# Side-chain substitutions in a minibinder for a Natrinema response regulator

The target is a response regulator from Natrinema, or possibly one domain of it.

Target sequence: MTDSHPVEALLIDPNPEHVRIFFEALENEKIASRIHAVSSGGEALDFLHRRGEYSDAVQPNLILLDIDLPEMDGHRLLEDLIADPDLEGVPVIVLSGSNEAERVARSYELRANAYVQKPVESAAFIDIVRSFEDFWLEIVRLPPSEPEDGEHP

Starting binder sequence: MSREERRERREFLQIALYLAIEAKRAAEKGEDEEEAVYRLARELFESNPELRHYRERFLRVFDRIKRRR

Every structure described here, and every gain, loss or absence of change in binding, is computed rather than measured.

## 1. Binder positions 9, 13 and 14

The first variant has leucine in place of Arg9 and isoleucine in place of both Leu13 and Gln14. In the starting design, the first incumbent, Arg9 lies against target Trp136 and Ile139, Leu13 meets Pro91, Phe132, Phe135 and Trp136, and Gln14 hydrogen-bonds to the backbone of Val92, Arg111 and Ala112.

These substitutions are predicted to impair binding severely. No reliable arrangement emerges, perhaps partly because isoleucine's side chain cannot form glutamine's hydrogen bonds.

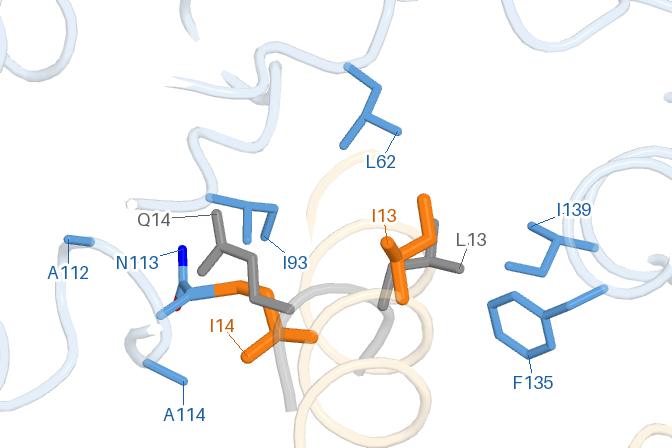
Isoleucine in place of Leu13 and Gln14, with old side chains gray, new ones orange, and target residues including Ile93, Asn113 and Phe135 blue. The close-ups each come from a single predicted structure, whose polar contacts are dashed; a bond that most other predictions lack is treated as absent in the text.

## 2. Binder positions 11, 48 and 61

Aspartate stands in place of Glu11, and tryptophan in place of Asn48 and Val61. Glu11 rests on target Arg111, Asn48 grazes Tyr108, and Val61 contacts Phe135 and Glu138.

The variant is predicted to impair binding greatly, and its placement is uncertain. Tryptophan may be too bulky for a site that accommodates valine.

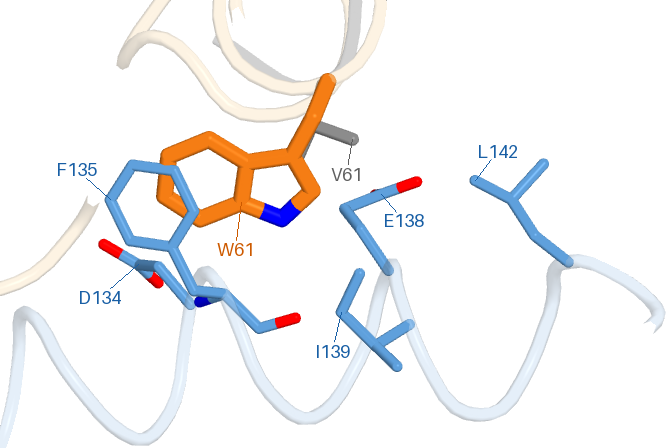
Tryptophan in place of Val61, overlaid on the incumbent's pose near target Phe135, Glu138 and Ile139.

## 3. Binder positions 10, 25 and 47

This variant carries alanine in place of Arg10, lysine in place of Arg25 and arginine in place of Ser47. Arg10 lies along the target loop from Glu88 to Pro91, hydrogen-bonding to the backbone of Leu87 and Glu88. Arg25 brushes Ala124, while Ser47 has no stable partner.

A large impairment of binding is predicted. The binder shifts, Ala10 reaches only target Gly89, and Lys25 approaches the similarly charged Arg106. Losing the hold on the loop is a plausible cause.

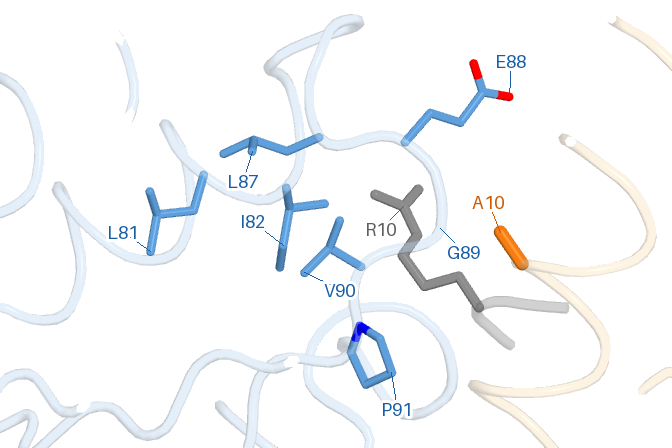
Alanine in place of Arg10, beside target Leu87 to Pro91.

## 4. Binder positions 7 and 50

Here alanine is in place of Arg7, which forms a salt bridge with target Glu88, and aspartate is in place of Glu50, which leans on target Arg111.

The pair is predicted to impair binding. Asp50 gains a salt bridge with Arg111, but this apparently fails to offset Ala7's separation from the target.

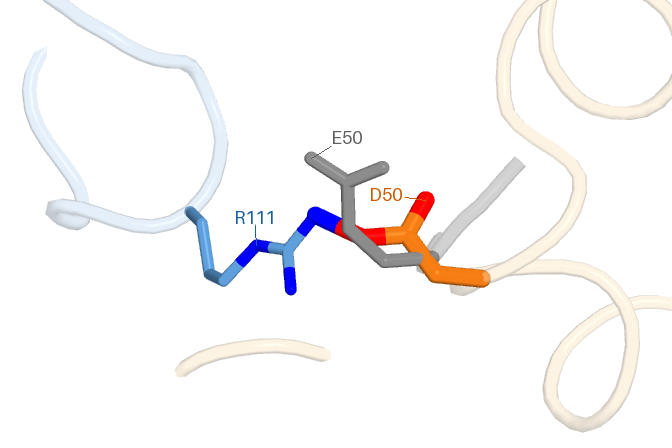
Aspartate in place of Glu50, with target Arg111.

## 5. Binder positions 10, 13 and 14

Alanine in place of Arg10 is combined with arginine in place of Leu13 and Gln14. All three original side chains meet target Pro91, with Leu13 also reaching the aromatic residues nearby.

Together they are predicted to impair binding drastically, leaving no dependable model of the complex. Burying a charge at position 13 is probably costly, as may be losing the neighbouring hydrogen bonds.

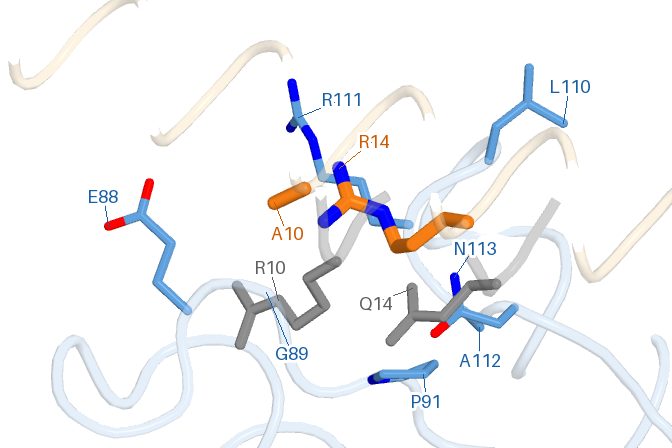
Arginine in place of Gln14 and alanine in place of Arg10, near target Glu88, Pro91 and Arg111.

## 6. Binder positions 16 and 18

The substitutions are serine in place of Ala16, which sits against target Phe135, and tryptophan in place of Tyr18, which skims Val104 and Ala114 to Val116.

The prediction is that binding is impaired. Ser16 still meets Phe135, though a hydroxyl may suit that nonpolar ring poorly. Trp18 only grazes Ala114, and binder Arg69 loses its salt bridge with target Asp134.

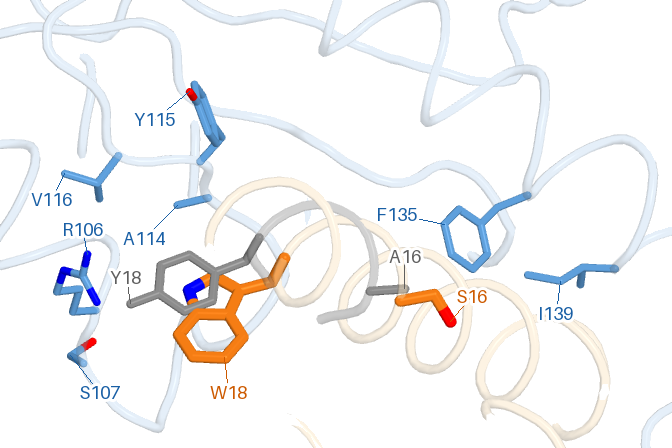
Tryptophan in place of Tyr18 and serine in place of Ala16, with target Ala114, Tyr115 and Phe135.

## 7. Binder positions 6, 44 and 65

This variant has proline in place of Arg6, valine in place of Leu44 and glycine in place of Ile65. Arg6 pairs with target Glu88, Leu44 makes no lasting contact, and Ile65 covers Asp134, Phe135 and Glu138.

It is predicted to impair binding heavily. Val44 finds target Leu110, but the Arg6 salt bridge and Ile65 packing disappear. Proline and glycine may also destabilize their helices.

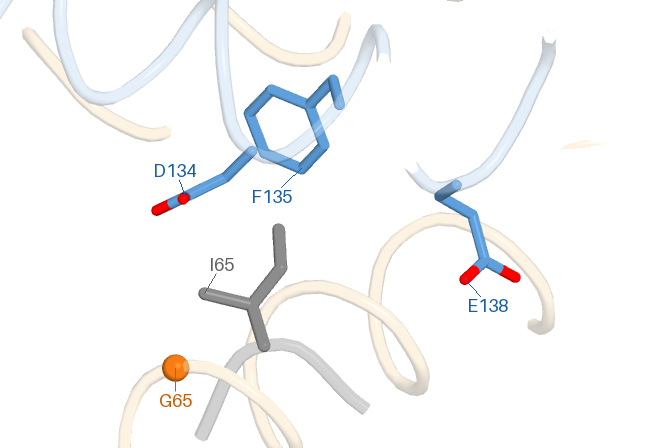
Glycine in place of Ile65, opposite target Asp134, Phe135 and Glu138.

## 8. Binder positions 13 and 24

Proline is introduced in place of Leu13, which faces the target's aromatic patch, and valine in place of Lys24, which touches target Asp127.

A severe impairment of binding is predicted, with no credible docking position. Proline lacks a backbone amide hydrogen and probably distorts the first helix where it meets the target.

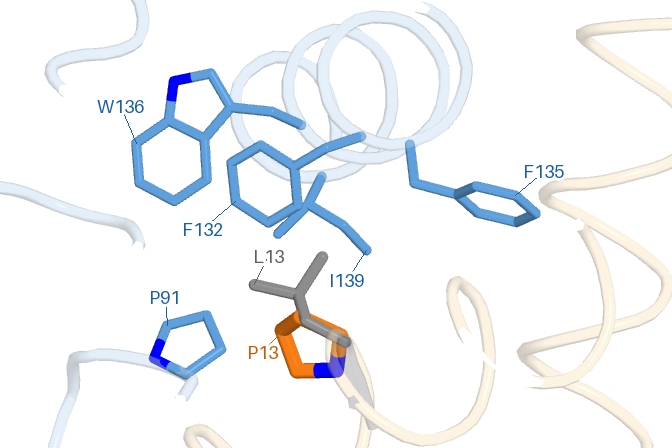
Proline in place of Leu13, superimposed on the incumbent's pose beside target Phe132, Phe135 and Trp136.

## 9. Binder positions 10, 25 and 51

Isoleucine stands in place of Arg10, and lysine in place of Arg25 and Leu51. The original residues respectively grip the target's Glu88 loop, brush Ala124 and rest on Arg111.

This combination is predicted to impair binding substantially. The binder moves, Lys25 pairs with target Glu102, and Lys51 leaves Arg111. Ile10 touches only Gly89, suggesting that nonpolar bulk cannot replace arginine's reach and hydrogen bonding.

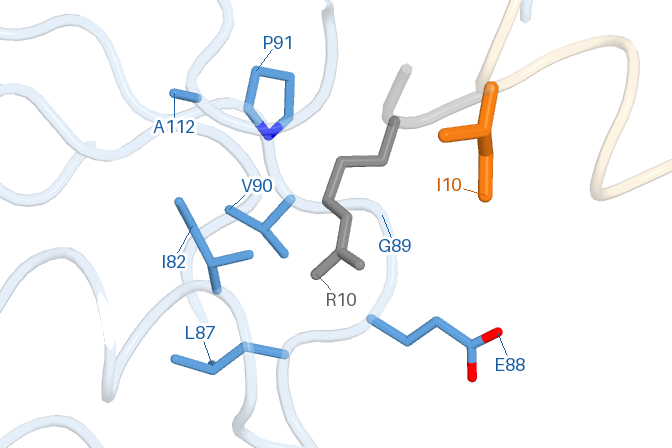
Isoleucine in place of Arg10, alongside target Leu87 to Pro91.

## 10. Binder positions 16 and 22

The variant places methionine in place of Ala16, against target Phe135, and aspartate in place of Glu22, which has no regular partner.

Predicted binding is greatly impaired. Met16 keeps the Phe135 contact, but the binder shifts, separating Gln14 from target Ile93 and Ile21 from target Val116. The longer side chain may push the helix out of position.

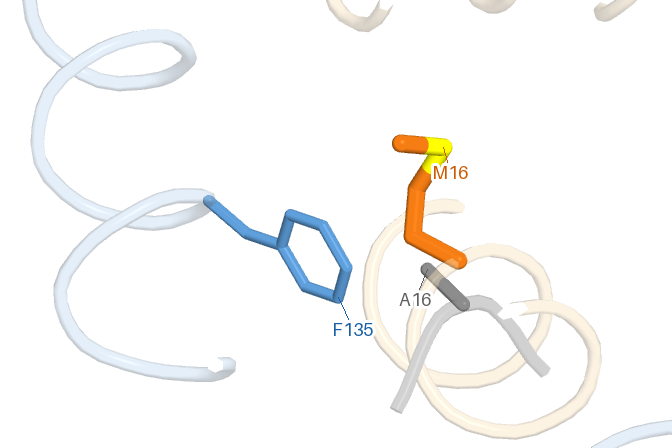
Methionine in place of Ala16, facing target Phe135.

## 11. Binder positions 13, 29 and 68

Tyrosine in place of Leu13 accompanies methionine in place of Lys29 and Arg68. Leu13 occupies the target's aromatic patch, Lys29 is free of the target, and Arg68 forms salt bridges with Asp134 and Glu138.

The substitutions are predicted to impair binding sharply. Tyr13 retains leucine's partners, adds target Ile139 and hydrogen-bonds to the Phe132 backbone. The loss may instead reflect uncharged Met68, which forfeits the salt bridges, although tyrosine's bulk could contribute.

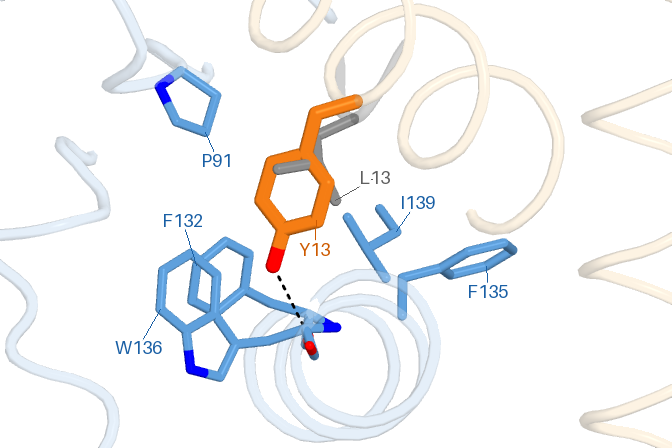
Tyrosine in place of Leu13, among target Pro91, Phe132, Phe135, Trp136 and Ile139.

## 12. Binder positions 12 and 47

Leucine stands in place of Phe12, which contacts target Ile139, and arginine in place of Ser47, which has no consistent partner.

This variant is predicted to improve binding and becomes the incumbent, carrying both substitutions forward. Leu12 still meets Ile139, while Arg47 finds no steady partner. The binder settles differently, with Glu8 hydrogen-bonding to target Ser145 and Arg9 to the backbone of target Val140. The smaller leucine may permit this adjustment, but neither substitution is tested alone.

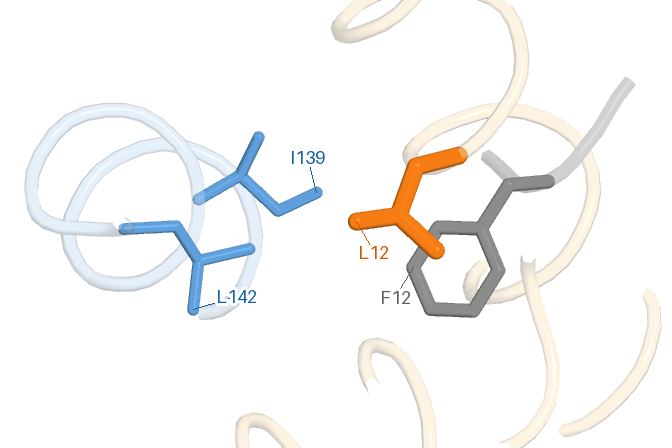
Leucine in place of Phe12, near target Ile139 and Leu142.

## 13. Binder positions 10 and 14

The next variant has isoleucine in place of Arg10 and histidine in place of Gln14. In the new incumbent, Arg10 hydrogen-bonds to target Gln59, Asn61 and the Leu87 backbone, while Gln14 rests on Pro91.

The pair is predicted to impair binding strongly. His14 adds contact with target Arg111 and a hydrogen bond to the Leu110 backbone. Ile10 touches Glu88 and Gly89 without arginine's hydrogen bonds, making it the likelier liability.

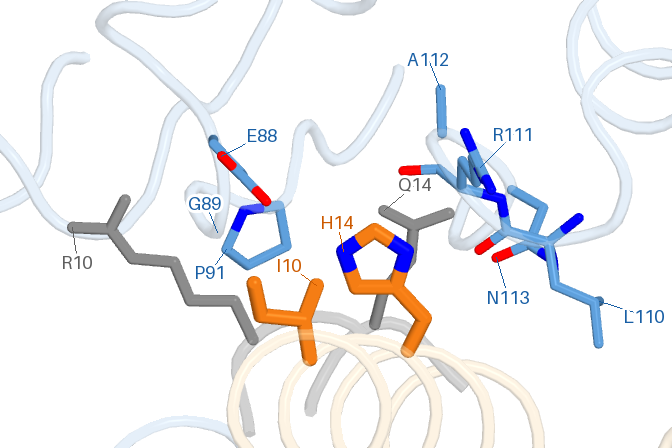
Isoleucine in place of Arg10 and histidine in place of Gln14, with target Glu88, Pro91, Leu110 and Arg111.

## 14. Binder positions 14, 17 and 20

Histidine in place of Gln14 is joined by alanine in place of Leu17 and valine in place of Ala20. Gln14 touches target Pro91, Leu17 meets Ser131 and Phe132, and Ala20 meets Phe135.

An improvement in binding is predicted, and all three substitutions pass into the new incumbent. His14 hydrogen-bonds to the backbone of target Glu88 and Leu110, and binder Arg10 forms a salt bridge with Glu88. Ala17 lies against Pro91, while Val20 spans Ile128, Ser131, Phe132 and Phe135. Moving bulk one helical turn along may improve the fit, although the individual contributions remain unresolved.

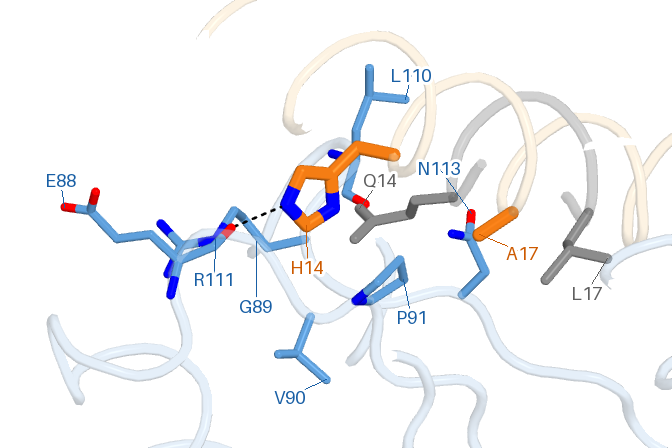
Histidine in place of Gln14 and alanine in place of Leu17, beside target Glu88, Pro91 and Leu110.

## 15. Binder positions 22, 33 and 60

This variant carries aspartate in place of Glu22 and Arg60, with threonine in place of Glu33. Glu22 now pairs with target Arg106, Glu33 brushes Ser131, and Arg60 lies along Leu142 and Pro143.

It is predicted to impair binding considerably. Asp22 preserves the salt bridge, Thr33 loses contact, and Asp60 scarcely reaches Leu142. Reduced packing near the target's tail may contribute, but the contacts do not fully explain so large an effect.

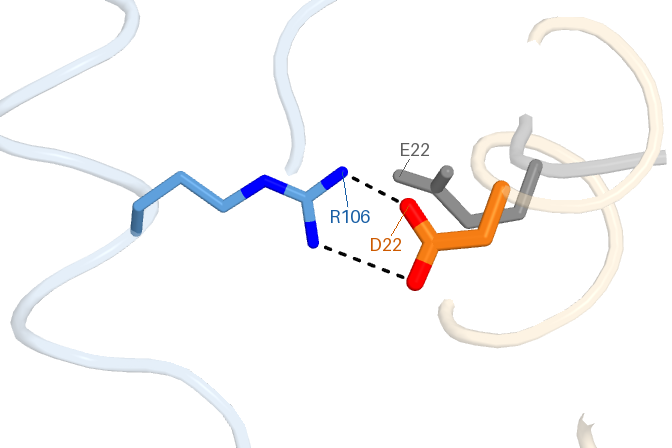
Aspartate in place of Glu22, opposite target Arg106.

## 16. Binder positions 20, 25 and 65

The substitutions are serine in place of Val20, lysine in place of Arg25 and valine in place of Ile65. Val20 covers the surface around target Phe132, Arg25 pairs with Glu102, and Ile65 meets Asp134, Phe135 and Glu138.

The predicted result is a major impairment of binding. Val65 keeps isoleucine's partners, but Ser20 makes only glancing contact, and Lys25 trades the salt bridge for a hydrogen bond to the target's Tyr115 backbone. Lost nonpolar packing and charge pairing probably both matter.

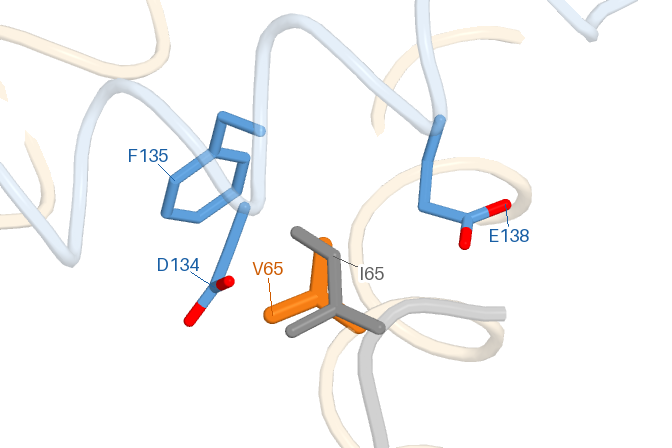
Valine in place of Ile65, against target Asp134, Phe135 and Glu138.

## 17. Binder positions 9, 25 and 28

Histidine stands in place of Arg9, and methionine in place of Arg25 and Glu28. Arg9 touches target Val140, Arg25 pairs with Glu102, and Glu28 hydrogen-bonds to Tyr115.

These changes are predicted to impair binding. His9 hydrogen-bonds to the target's Ile139 backbone, and both methionines lie against Tyr115. The added contacts apparently do not repay the lost Glu102 salt bridge and Tyr115 hydrogen bond.

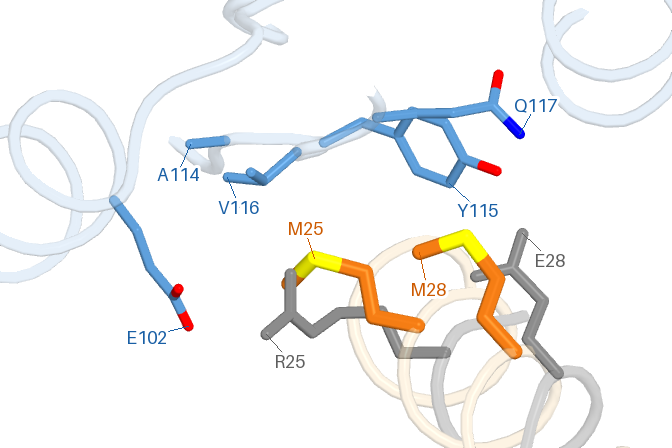
Methionine in place of Arg25 and Glu28, near target Glu102, Tyr115, Val116 and Gln117.

## What the predictions favor

Variant 14 is the best design overall, carrying Leu12, His14, Ala17, Val20 and Arg47. It is predicted to improve binding greatly over the starting design, and its interface is modelled with confidence.

Final binder sequence: MSREERRERRELLHIAAYLVIEAKRAAEKGEDEEEAVYRLARELFERNPELRHYRERFLRVFDRIKRRR

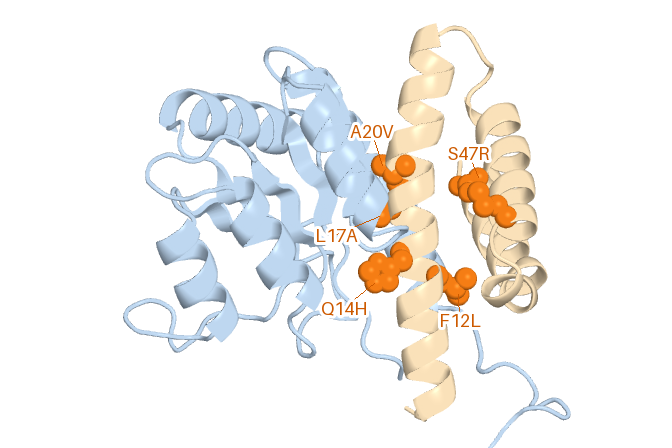
The final complex, with the target pale blue, the binder pale orange and side chains that differ from the start as orange spheres.

Because substitutions come in groups, preferences at single positions are inferences. The predictions favor a nonpolar face on the binder's first helix, fitted to target Pro91, Ile128, Phe132, Phe135, Trp136 and Ile139. It combines leucine at 12 and 13, small alanines at 16 and 17, and valine at 20. The third helix adds Val61 and Ile65 around target Phe135 to Ile139.

Around this core, the predictions favor polar side chains with specific partners. Binder Arg10 and His14 engage the target's Glu88 loop, with histidine also bonding to the Leu110 backbone. Binder Arg25 pairs with target Glu102, Glu28 hydrogen-bonds to Tyr115, and Arg68 pairs with Asp134 and Glu138.

The changes to avoid, on these predictions, are replacing Arg10 or Leu13, putting proline or glycine in the contacting helices, enlarging positions 16 or 61, introducing serine against Phe135, and exchanging salt bridges for nonpolar contact.